Side-chain swaps in a minibinder for UPF0102 protein DCF84_02095

The target is DCF84_02095, a UPF0102 family protein from Bacteroidota. Its site combines one face of a helix with a neighboring strand and nearby loops.

Target sequence: MKHKLGIIGERWAQLYLRQVGIMPIDQNVRYHGSEIDIIGLEKDCLVFIEVKTRRSHRYGWPESAVDSRKQAHMVQVARFYCDDMQWSSPTRFDVIALSLSGHMLSIYHIRDAFYPNLN

Starting binder, 93 residues: MDERYERLLEGLIANGWTPLSPEEAEEYDLPMEILAAFEPGPDDFIFITVLLDKEGRFAALARVEKPDGPKVYYADPDEKSELPKELFEEAEE

Predicted structure:
Amino acid sequence: MKHKLGIIGERWAQLYLRQVGIMPIDQNVRYHGSEIDIIGLEKDCLVFIEVKTRRSHRYGWPESAVDSRKQAHMVQVARFYCDDMQWSSPTRFDVIALSLSGHMLSIYHIRDAFYPNLN
Amino acid sequence: MDERYERLLEGLIANGWTPLSPEEAEEYDLPMEILAAFEPGPDDFIFITVLLDKEGRFAALARVEKPDGPKVYYADPDEKSELPKELFEEAEE
């Protein structure tokens, strides 16, 4: 079960995505125990998005790294999703990092956060 | 924190605006127009404070880290704020 902080972060991420021209089309997509938080569409590109949310007591750059195990899990779900949709156009993997501190929300969006080798 | 951002936030509070935490703001059905005013771009670093006045109107103060320096934005969809919108945007030039 996703805790409240993660739910809040994903909702803010979806609002942000719409403003930058990435239409959210699916969320919390699961396959074999792995999950992608948000799937969006930017023109002809399907964007698989990891949302990282933390609470902080000070200003700082949000954690944005996606370790290799998480990358592999996201790729697995993305392949399933693309096969199910018969998707043949470009794809990419993004990170949206959010930090909540008092009355401040920080948002950092990394396009092309990693490049999977799809063998 | 940006000194201009903090000064503007203090001014809004002094004029009756209440800043909300992101949790509190999410509980409201925020107008999408507030976020549109910031024109965020790829790889921008964005800081947002949402505010509520005594009549239940929303405003937002945002700082966006751009390559040519930080820009501070103010958005009020009703444009009935006591502070002029152009005062917030003069620092961008």

In the starting model, the binder's first strand pairs with the target's strand at Leu105 and Ile107. The binder's second and third helices and adjoining loops meet the target helix around Trp12 and Leu15. All structures and binding effects described here are computed predictions, not measurements. Each variant makes its swaps in the best binder so far, called the reference.

Suppose methionine 32 to alanine and isoleucine 48 to tryptophan were introduced into the binder. What would happen to its binding?

Prediction: It would probably weaken. Loop residue 32 loses its packing against target Leu15 and Arg18. On the binder's strand, Trp48 keeps the backbone pairing with target Leu105 and adds packing there and on Trp12, but neighboring Thr49 loses its hydrogen bond to target His103. The larger ring may disturb the strand.

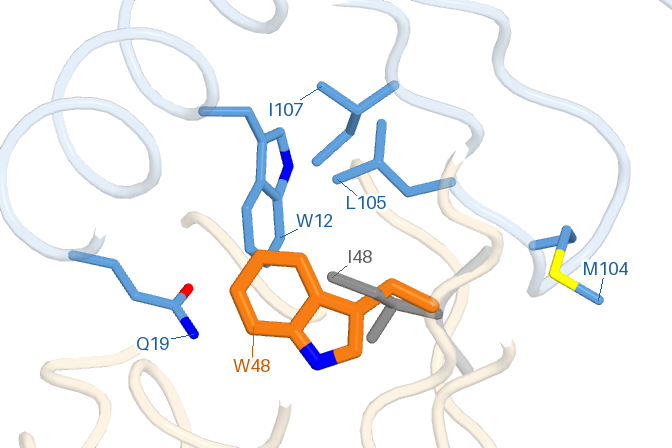
Isoleucine 48 to tryptophan, with the old side chain gray, the new one orange, and target residues including Trp12 and Leu105 blue. Throughout, dashed lines are the polar contacts of just the one model drawn; the text counts only contacts that most of the models share.

Are proline 19 to asparagine and aspartate 44 to glutamate expected to reduce the binder's hold on the target?

Prediction: Yes, the modelled hold is reduced. Both sit in loops. Asn19 still rests on target His103, while Glu44 grazes target Ile107 and Tyr108 but no longer His109. Elsewhere, binder Thr49 leaves target His103 and binder Pro40 leaves target Val20, suggesting a shift in how the binder sits.

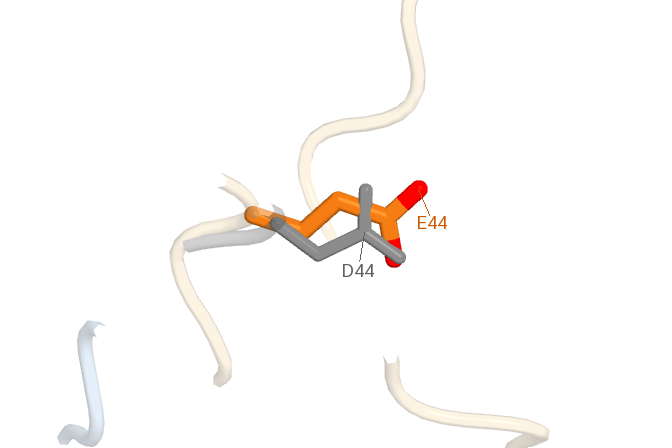
Aspartate 44 to glutamate, with no target residue near enough to draw.

Does the variant with leucine 30 to tryptophan and phenylalanine 47 to methionine bind less well than the reference?

Prediction: Yes, it is expected to bind far less well. In the reference, loop residue Leu30 lies against target Trp12, and strand residue Phe47 covers target Met104 and Ser106. The variant cannot be placed reliably, so crowding at Trp12 is only a possible explanation.

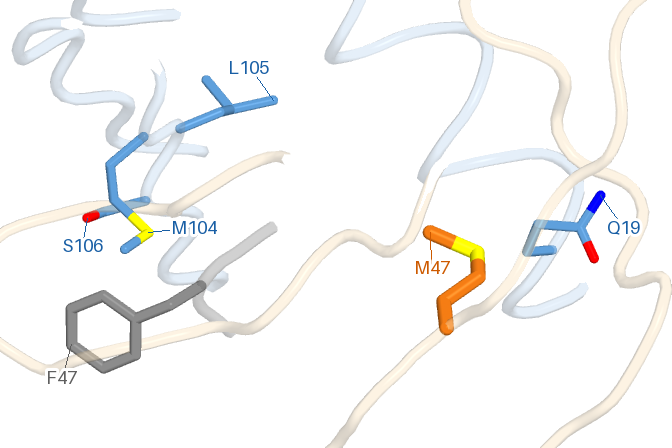
Phenylalanine 47 to methionine, overlaid on the reference pose near target Met104, Leu105 and Ser106.

Suppose the binder took phenylalanine 45 to aspartate and isoleucine 46 to tyrosine. How would binding respond?

Prediction: It would likely weaken greatly. On the reference's strand, Phe45 fills a target patch including Trp61, Pro62 and Tyr108, while Ile46 touches target Tyr16 and pairs with Ile107. No dependable pose emerges for the variant. A small, charged aspartate plausibly suits that aromatic patch poorly, though its effect is not isolated.

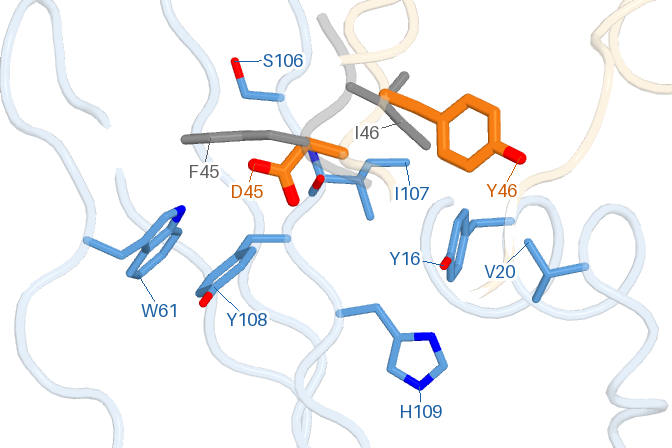
Phenylalanine 45 to aspartate and isoleucine 46 to tyrosine, with target Tyr16, Trp61, Ile107 and Tyr108.

Would proline 19 to leucine and valine 50 to serine loosen the binder's hold?

Prediction: Yes, the predicted hold is much looser. The reference's loop residue Pro19 contacts target His103, and its strand residue Val50 just brushes target Trp12. The variant's placement is uncertain. Losing a rigid proline and a strand-favoring valine might unsettle the binder's own shape.

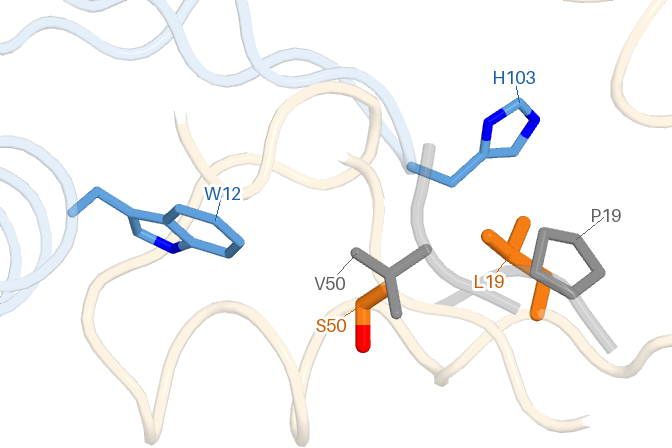
Proline 19 to leucine and valine 50 to serine, overlaid on the reference pose beside target Trp12 and His103.

Does the variant with leucine 9 to serine and leucine 35 to glutamine bind less well than the reference?

Prediction: Yes, far less well in the model. In the binder's third helix, Leu35 lies against target Leu15 and Gln19, whereas polar Gln35 only skims Gln19. Binder Met32 also loses target Arg18. Position 9, in the first helix, has no lasting target contact either way. Hydrophobic packing may suffer both at the interface and inside the binder.

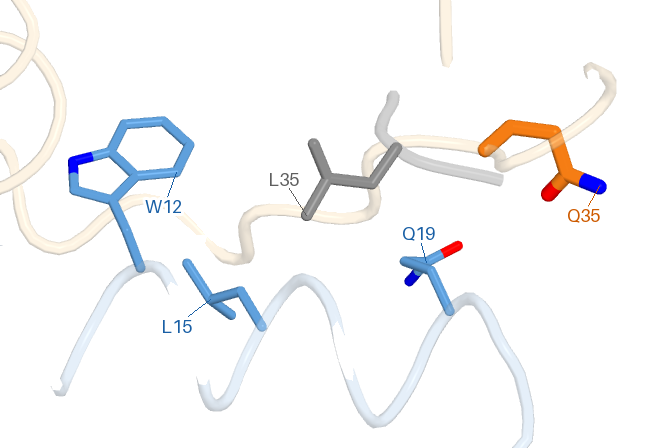
Leucine 35 to glutamine, with target Trp12, Leu15 and Gln19.

Suppose tyrosine 5 to tryptophan and aspartate 44 to threonine were introduced. What would happen to binding?

Prediction: It would probably fall sharply. Tyr5, in the reference's first helix, leans on target Met104, and loop residue Asp44 scarcely reaches the target strand. The variant has no trustworthy pose, so contacts cannot explain the drop.

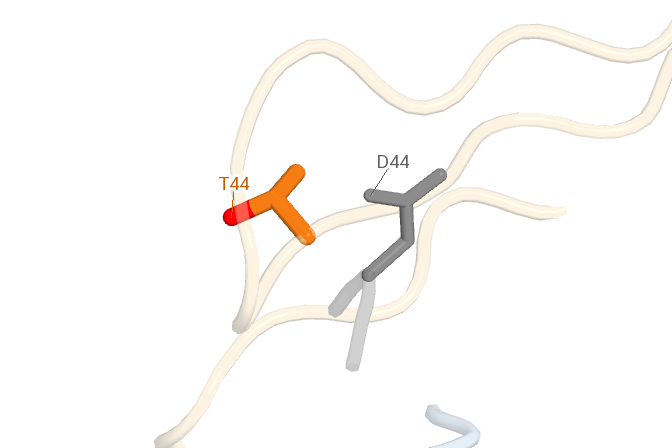
Aspartate 44 to threonine, overlaid on the reference pose, with no target residue close enough to show.

Do glutamate 26 to alanine and methionine 32 to alanine reduce how well the binder holds on?

Prediction: No, the computed hold becomes firmer, and this variant becomes the reference. In the second helix, Glu26 gives up its packing and salt bridge with target Arg11, while Ala26 touches target Ile8 and hydrogen-bonds to Arg11 through its backbone. Loop residue 32 trades packing on target Leu15 and Arg18 for a backbone hydrogen bond to Gln19. Smaller side chains may let the backbone approach the target helix, but neither swap can be credited alone.

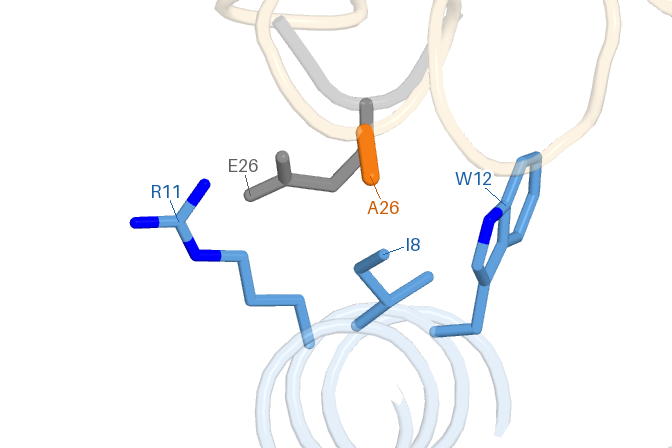
Glutamate 26 to alanine, with target Ile8, Arg11 and Trp12.

Does the variant with isoleucine 34 to methionine and isoleucine 48 to methionine bind less well than this reference?

Prediction: No, it is expected to bind about as well, and the reference stays. Position 34, in the third helix, loses a faint contact with target Leu15. Met48 keeps isoleucine's packing and backbone pairing with target Leu105 and also reaches Trp12. Its flexible chain seems to be accommodated without a net benefit.

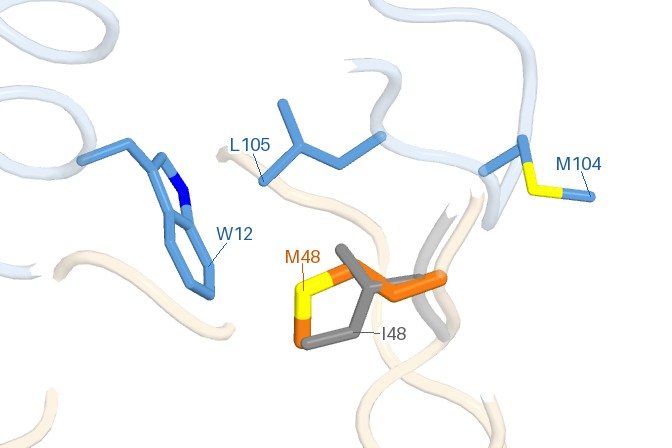
Isoleucine 48 to methionine, with target Trp12, Met104 and Leu105.

Suppose the binder received alanine 26 to methionine and glutamate 33 to asparagine. What would its binding do?

Prediction: It would probably change little, so neither swap is kept. Met26 retains alanine's contact with target Ile8 and backbone bond to Arg11, and adds packing on Arg11 and Trp12. Binder Pro22 also gains packing on that tryptophan, while position 33, in the third helix, stops brushing target Gln19. Extra contact need not improve predicted binding.

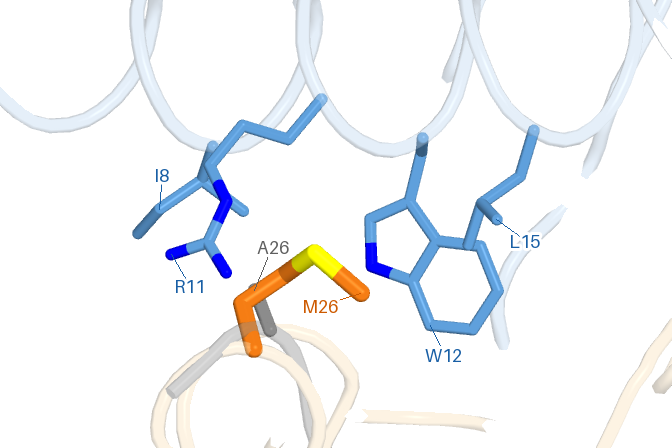
Alanine 26 to methionine, with target Ile8, Arg11, Trp12 and Leu15.

Would leucine 35 to arginine and isoleucine 46 to tyrosine weaken the binder's grip?

Prediction: Yes, the modelled grip is far weaker. Arg35 keeps target Leu15 and Gln19 but loses Tyr16, while Tyr46 preserves isoleucine's contacts with target Tyr16 and Ile107. Binder Phe38 moves onto target Tyr16, Gln19 and Ile107 as binder Pro40 leaves Tyr16. Added charge and bulk may force a less favorable arrangement around this target tyrosine.

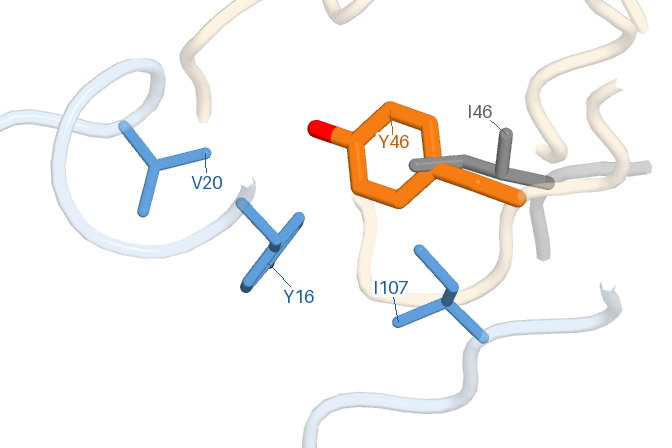
Isoleucine 46 to tyrosine, with target Tyr16, Val20 and Ile107.

Does the variant with threonine 49 to leucine and valine 50 to tryptophan bind less well than the reference?

Prediction: Yes, predicted binding is much poorer. Leu49 still touches target His103 but lacks the hydroxyl that bonds to its backbone. Trp50 rests on target Trp12, as Val50 does in the reference. Binder Pro22 and Ile48 lose packing on target Met104 and Leu105, respectively, suggesting that this end of the strand fits less snugly.

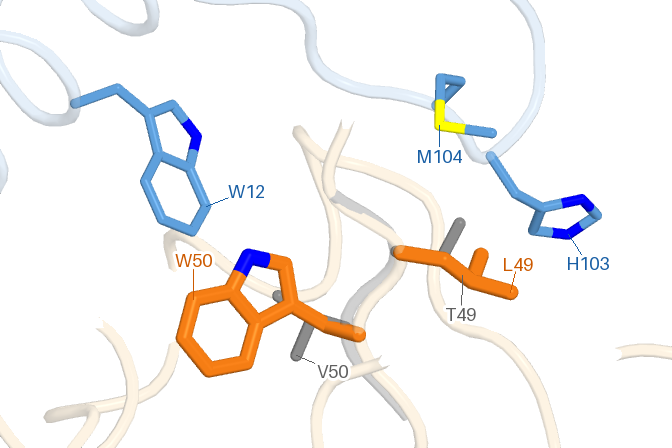
Threonine 49 to leucine and valine 50 to tryptophan, with target Trp12, His103 and Met104.

Suppose proline 22 to glycine and isoleucine 48 to valine were made together. What would happen to binding?

Prediction: It would likely weaken. In the second helix, Pro22 nestles among target Leu100, His103, Met104 and Leu105. Glycine loses that packing and keeps only the backbone hydrogen bond to target Trp12. Val48 maintains the contacts with target Leu105. Binder Pro40 leaves target Tyr16, and binder Phe38 gains target Gln19. The missing proline ring is a plausible cause, though untested alone.

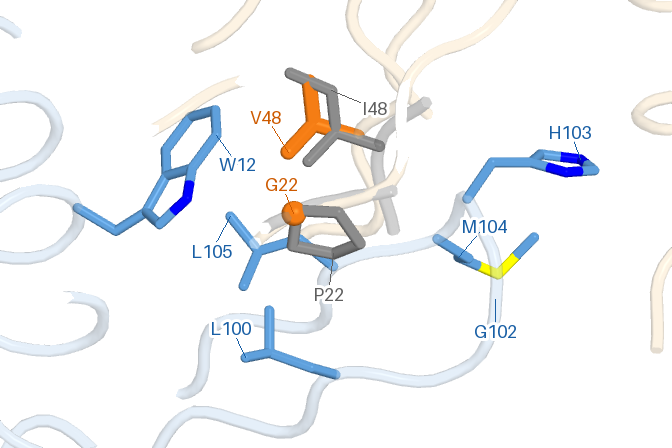
Proline 22 to glycine and isoleucine 48 to valine, with target Trp12, Leu100, His103 and Leu105.

Do alanine 25 to methionine and phenylalanine 47 to alanine reduce the binder's hold?

Prediction: Yes, the expected hold is greatly reduced. Position 25, in the second helix, meets target Trp12 either way. Phe47 spans target Tyr59, Met104 and Ser106 in this reference, but alanine reaches only Met104. Binder Pro22, Glu23 and Leu35 also shed some packing, so a large ring at 47 may help seat the wider interface.

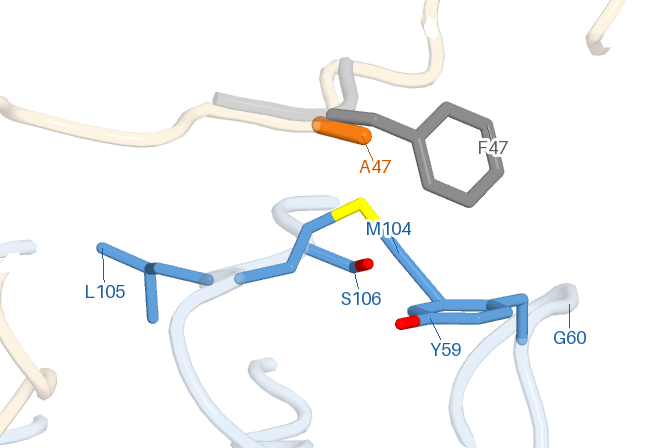
Phenylalanine 47 to alanine, with target Tyr59, Met104 and Ser106.

Does the variant with leucine 20 to phenylalanine and proline 22 to aspartate bind less well than the reference?

Prediction: Yes, computed binding is far poorer, and no reliable pose is found. The reference's loop residue Leu20 only grazes target His103, whereas its Pro22 sits against target Leu100, Met104 and Leu105 as well. Placing a charge on that largely nonpolar surface could be costly.

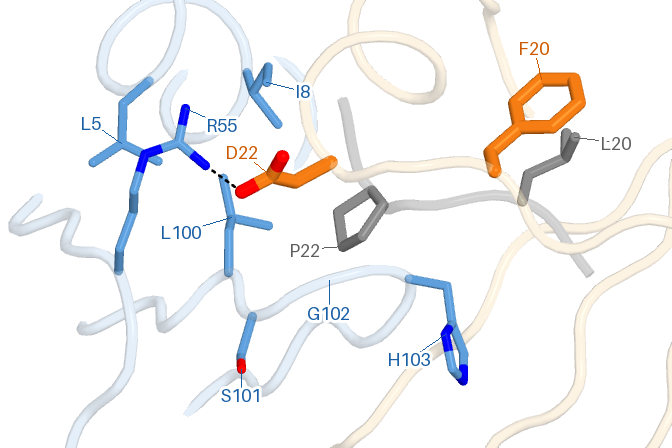
Leucine 20 to phenylalanine and proline 22 to aspartate, with target Ile8, Arg55, Leu100 and His103.

Suppose leucine 30 to asparagine and alanine 32 to serine were introduced. How would binding change?

Prediction: It would probably weaken greatly. In the reference, this loop contacts target Trp12 through Leu30 and target Gln19 through the backbone of Ala32. The variant's contacts are too uncertain to describe. Together with the earlier tryptophan variant, it hints that position 30 prefers a medium-sized hydrophobic side chain.

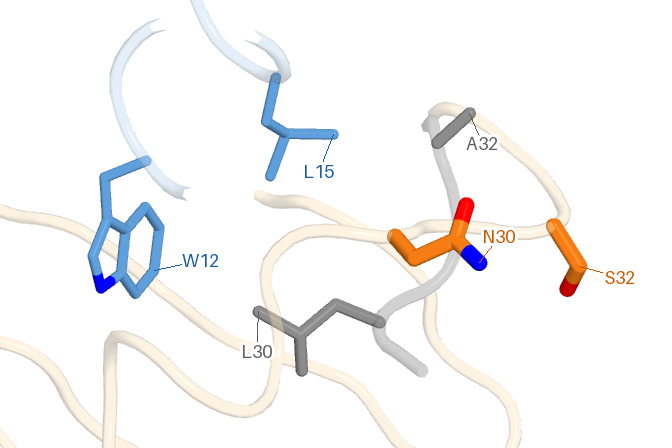
Leucine 30 to asparagine and alanine 32 to serine, overlaid on the reference pose near target Trp12 and Leu15.

Would aspartate 43 to glycine and valine 72 to lysine loosen the binder's hold?

Prediction: No, the predicted hold becomes firmer, and both swaps enter the reference. Loop residue Asp43 only skims target Tyr108 and His109, whereas Gly43 forms a backbone-to-backbone hydrogen bond with His109. Glycine's flexibility may let the pairing extend along the target strand. Position 72, in the third strand, has no lasting target contact before or after, but an indirect contribution remains possible.

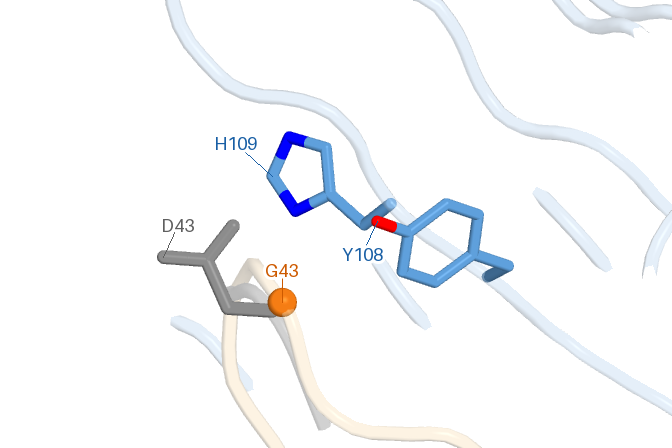
Aspartate 43 to glycine, with target Tyr108 and His109.

Does the variant with proline 22 to histidine and glutamate 23 to tryptophan bind less well than this reference?

Prediction: Yes, it is expected to bind less well. His22 touches target Leu100 and Gly102 but loses proline's bond to Trp12 and packing on His103, Met104 and Leu105. Beside it, Trp23 keeps target Ile8 and gains Lys4, but gives up Leu100 and the salt bridge with Arg55. These bulkier rings seem to match the surface less closely.

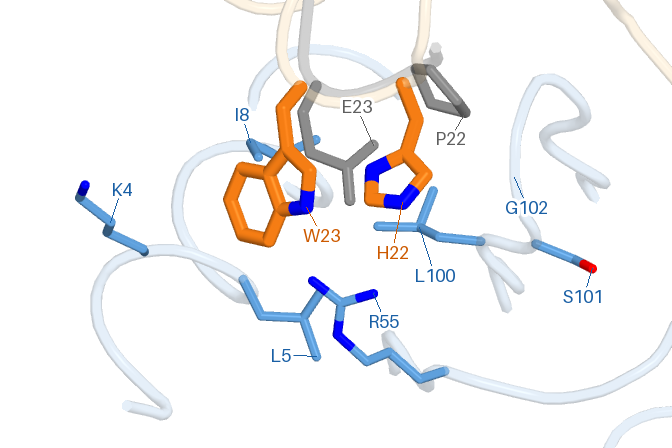
Proline 22 to histidine and glutamate 23 to tryptophan, with target Lys4, Ile8, Arg55 and Leu100.

Suppose glutamate 23 to aspartate and phenylalanine 47 to tryptophan were introduced. What would happen to binding?

Prediction: Probably little change at all, and the reference stays. The shorter Asp23 loses target Leu100 but keeps Ile8 and the salt bridge with Arg55. Trp47 covers target Met104 and Ser106, as phenylalanine does. Preserving the negative charge and the aromatic face may be enough.

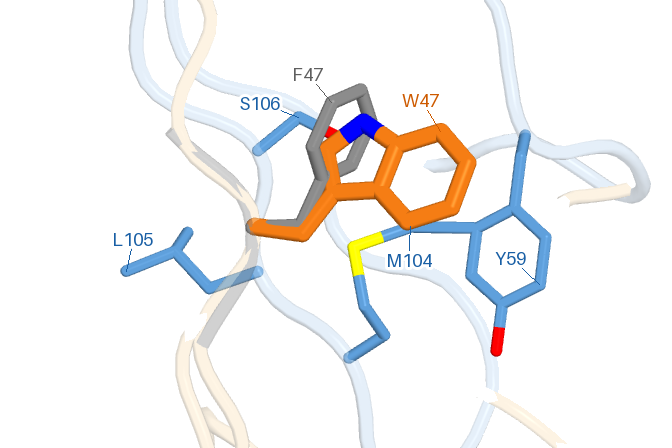
Phenylalanine 47 to tryptophan, with target Tyr59, Met104 and Ser106.

The best design overall carries glutamate 26 to alanine, methionine 32 to alanine, aspartate 43 to glycine and valine 72 to lysine. It is predicted to bind far better than the starting binder, with a confidently modelled interface.

Final binder: MDERYERLLEGLIANGWTPLSPEEAAEYDLPAEILAAFEPGPGDFIFITVLLDKEGRFAALARVEKPDGPKKYYADPDEKSELPKELFEEAEE

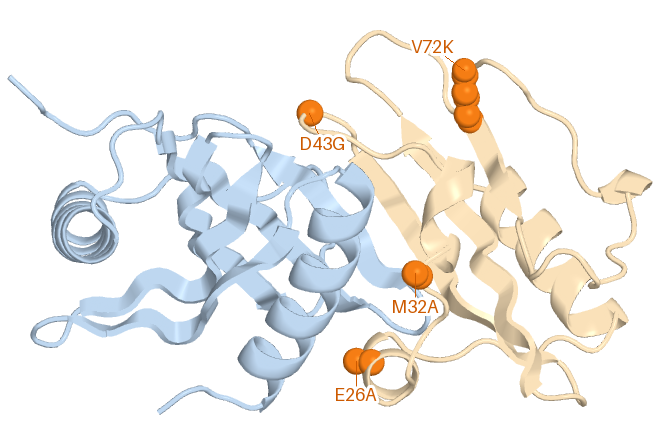
The whole final complex, with the target pale blue, the binder pale orange, and side chains that differ from the start as orange spheres.

For this target, the predictions favor backbone pairing from binder Gly43, Ile46 and Ile48 to target His109, Ile107 and Leu105, respectively. Along that stretch, they favor phenylalanine at 45 against target Trp61 and Tyr108, phenylalanine or tryptophan at 47 over target Met104 and Ser106, and threonine at 49 to bond with the backbone of target His103.

Elsewhere, they favor a compact proline at 22 beside target Leu100 and an acidic residue at 23 facing target Arg55. Leucines at 30 and 35 cover the target helix around Trp12, Leu15 and Tyr16. Alanines suit 26 and 32, and methionine appears tolerated at 26 and 48.

Because the swaps come in pairs, these preferences are inferences. With that limit, the predictions argue against putting charged or polar side chains at 22, 30, 35 or 45, removing the ring at 47, or introducing large aromatic side chains at 30, 46, 48 or 50.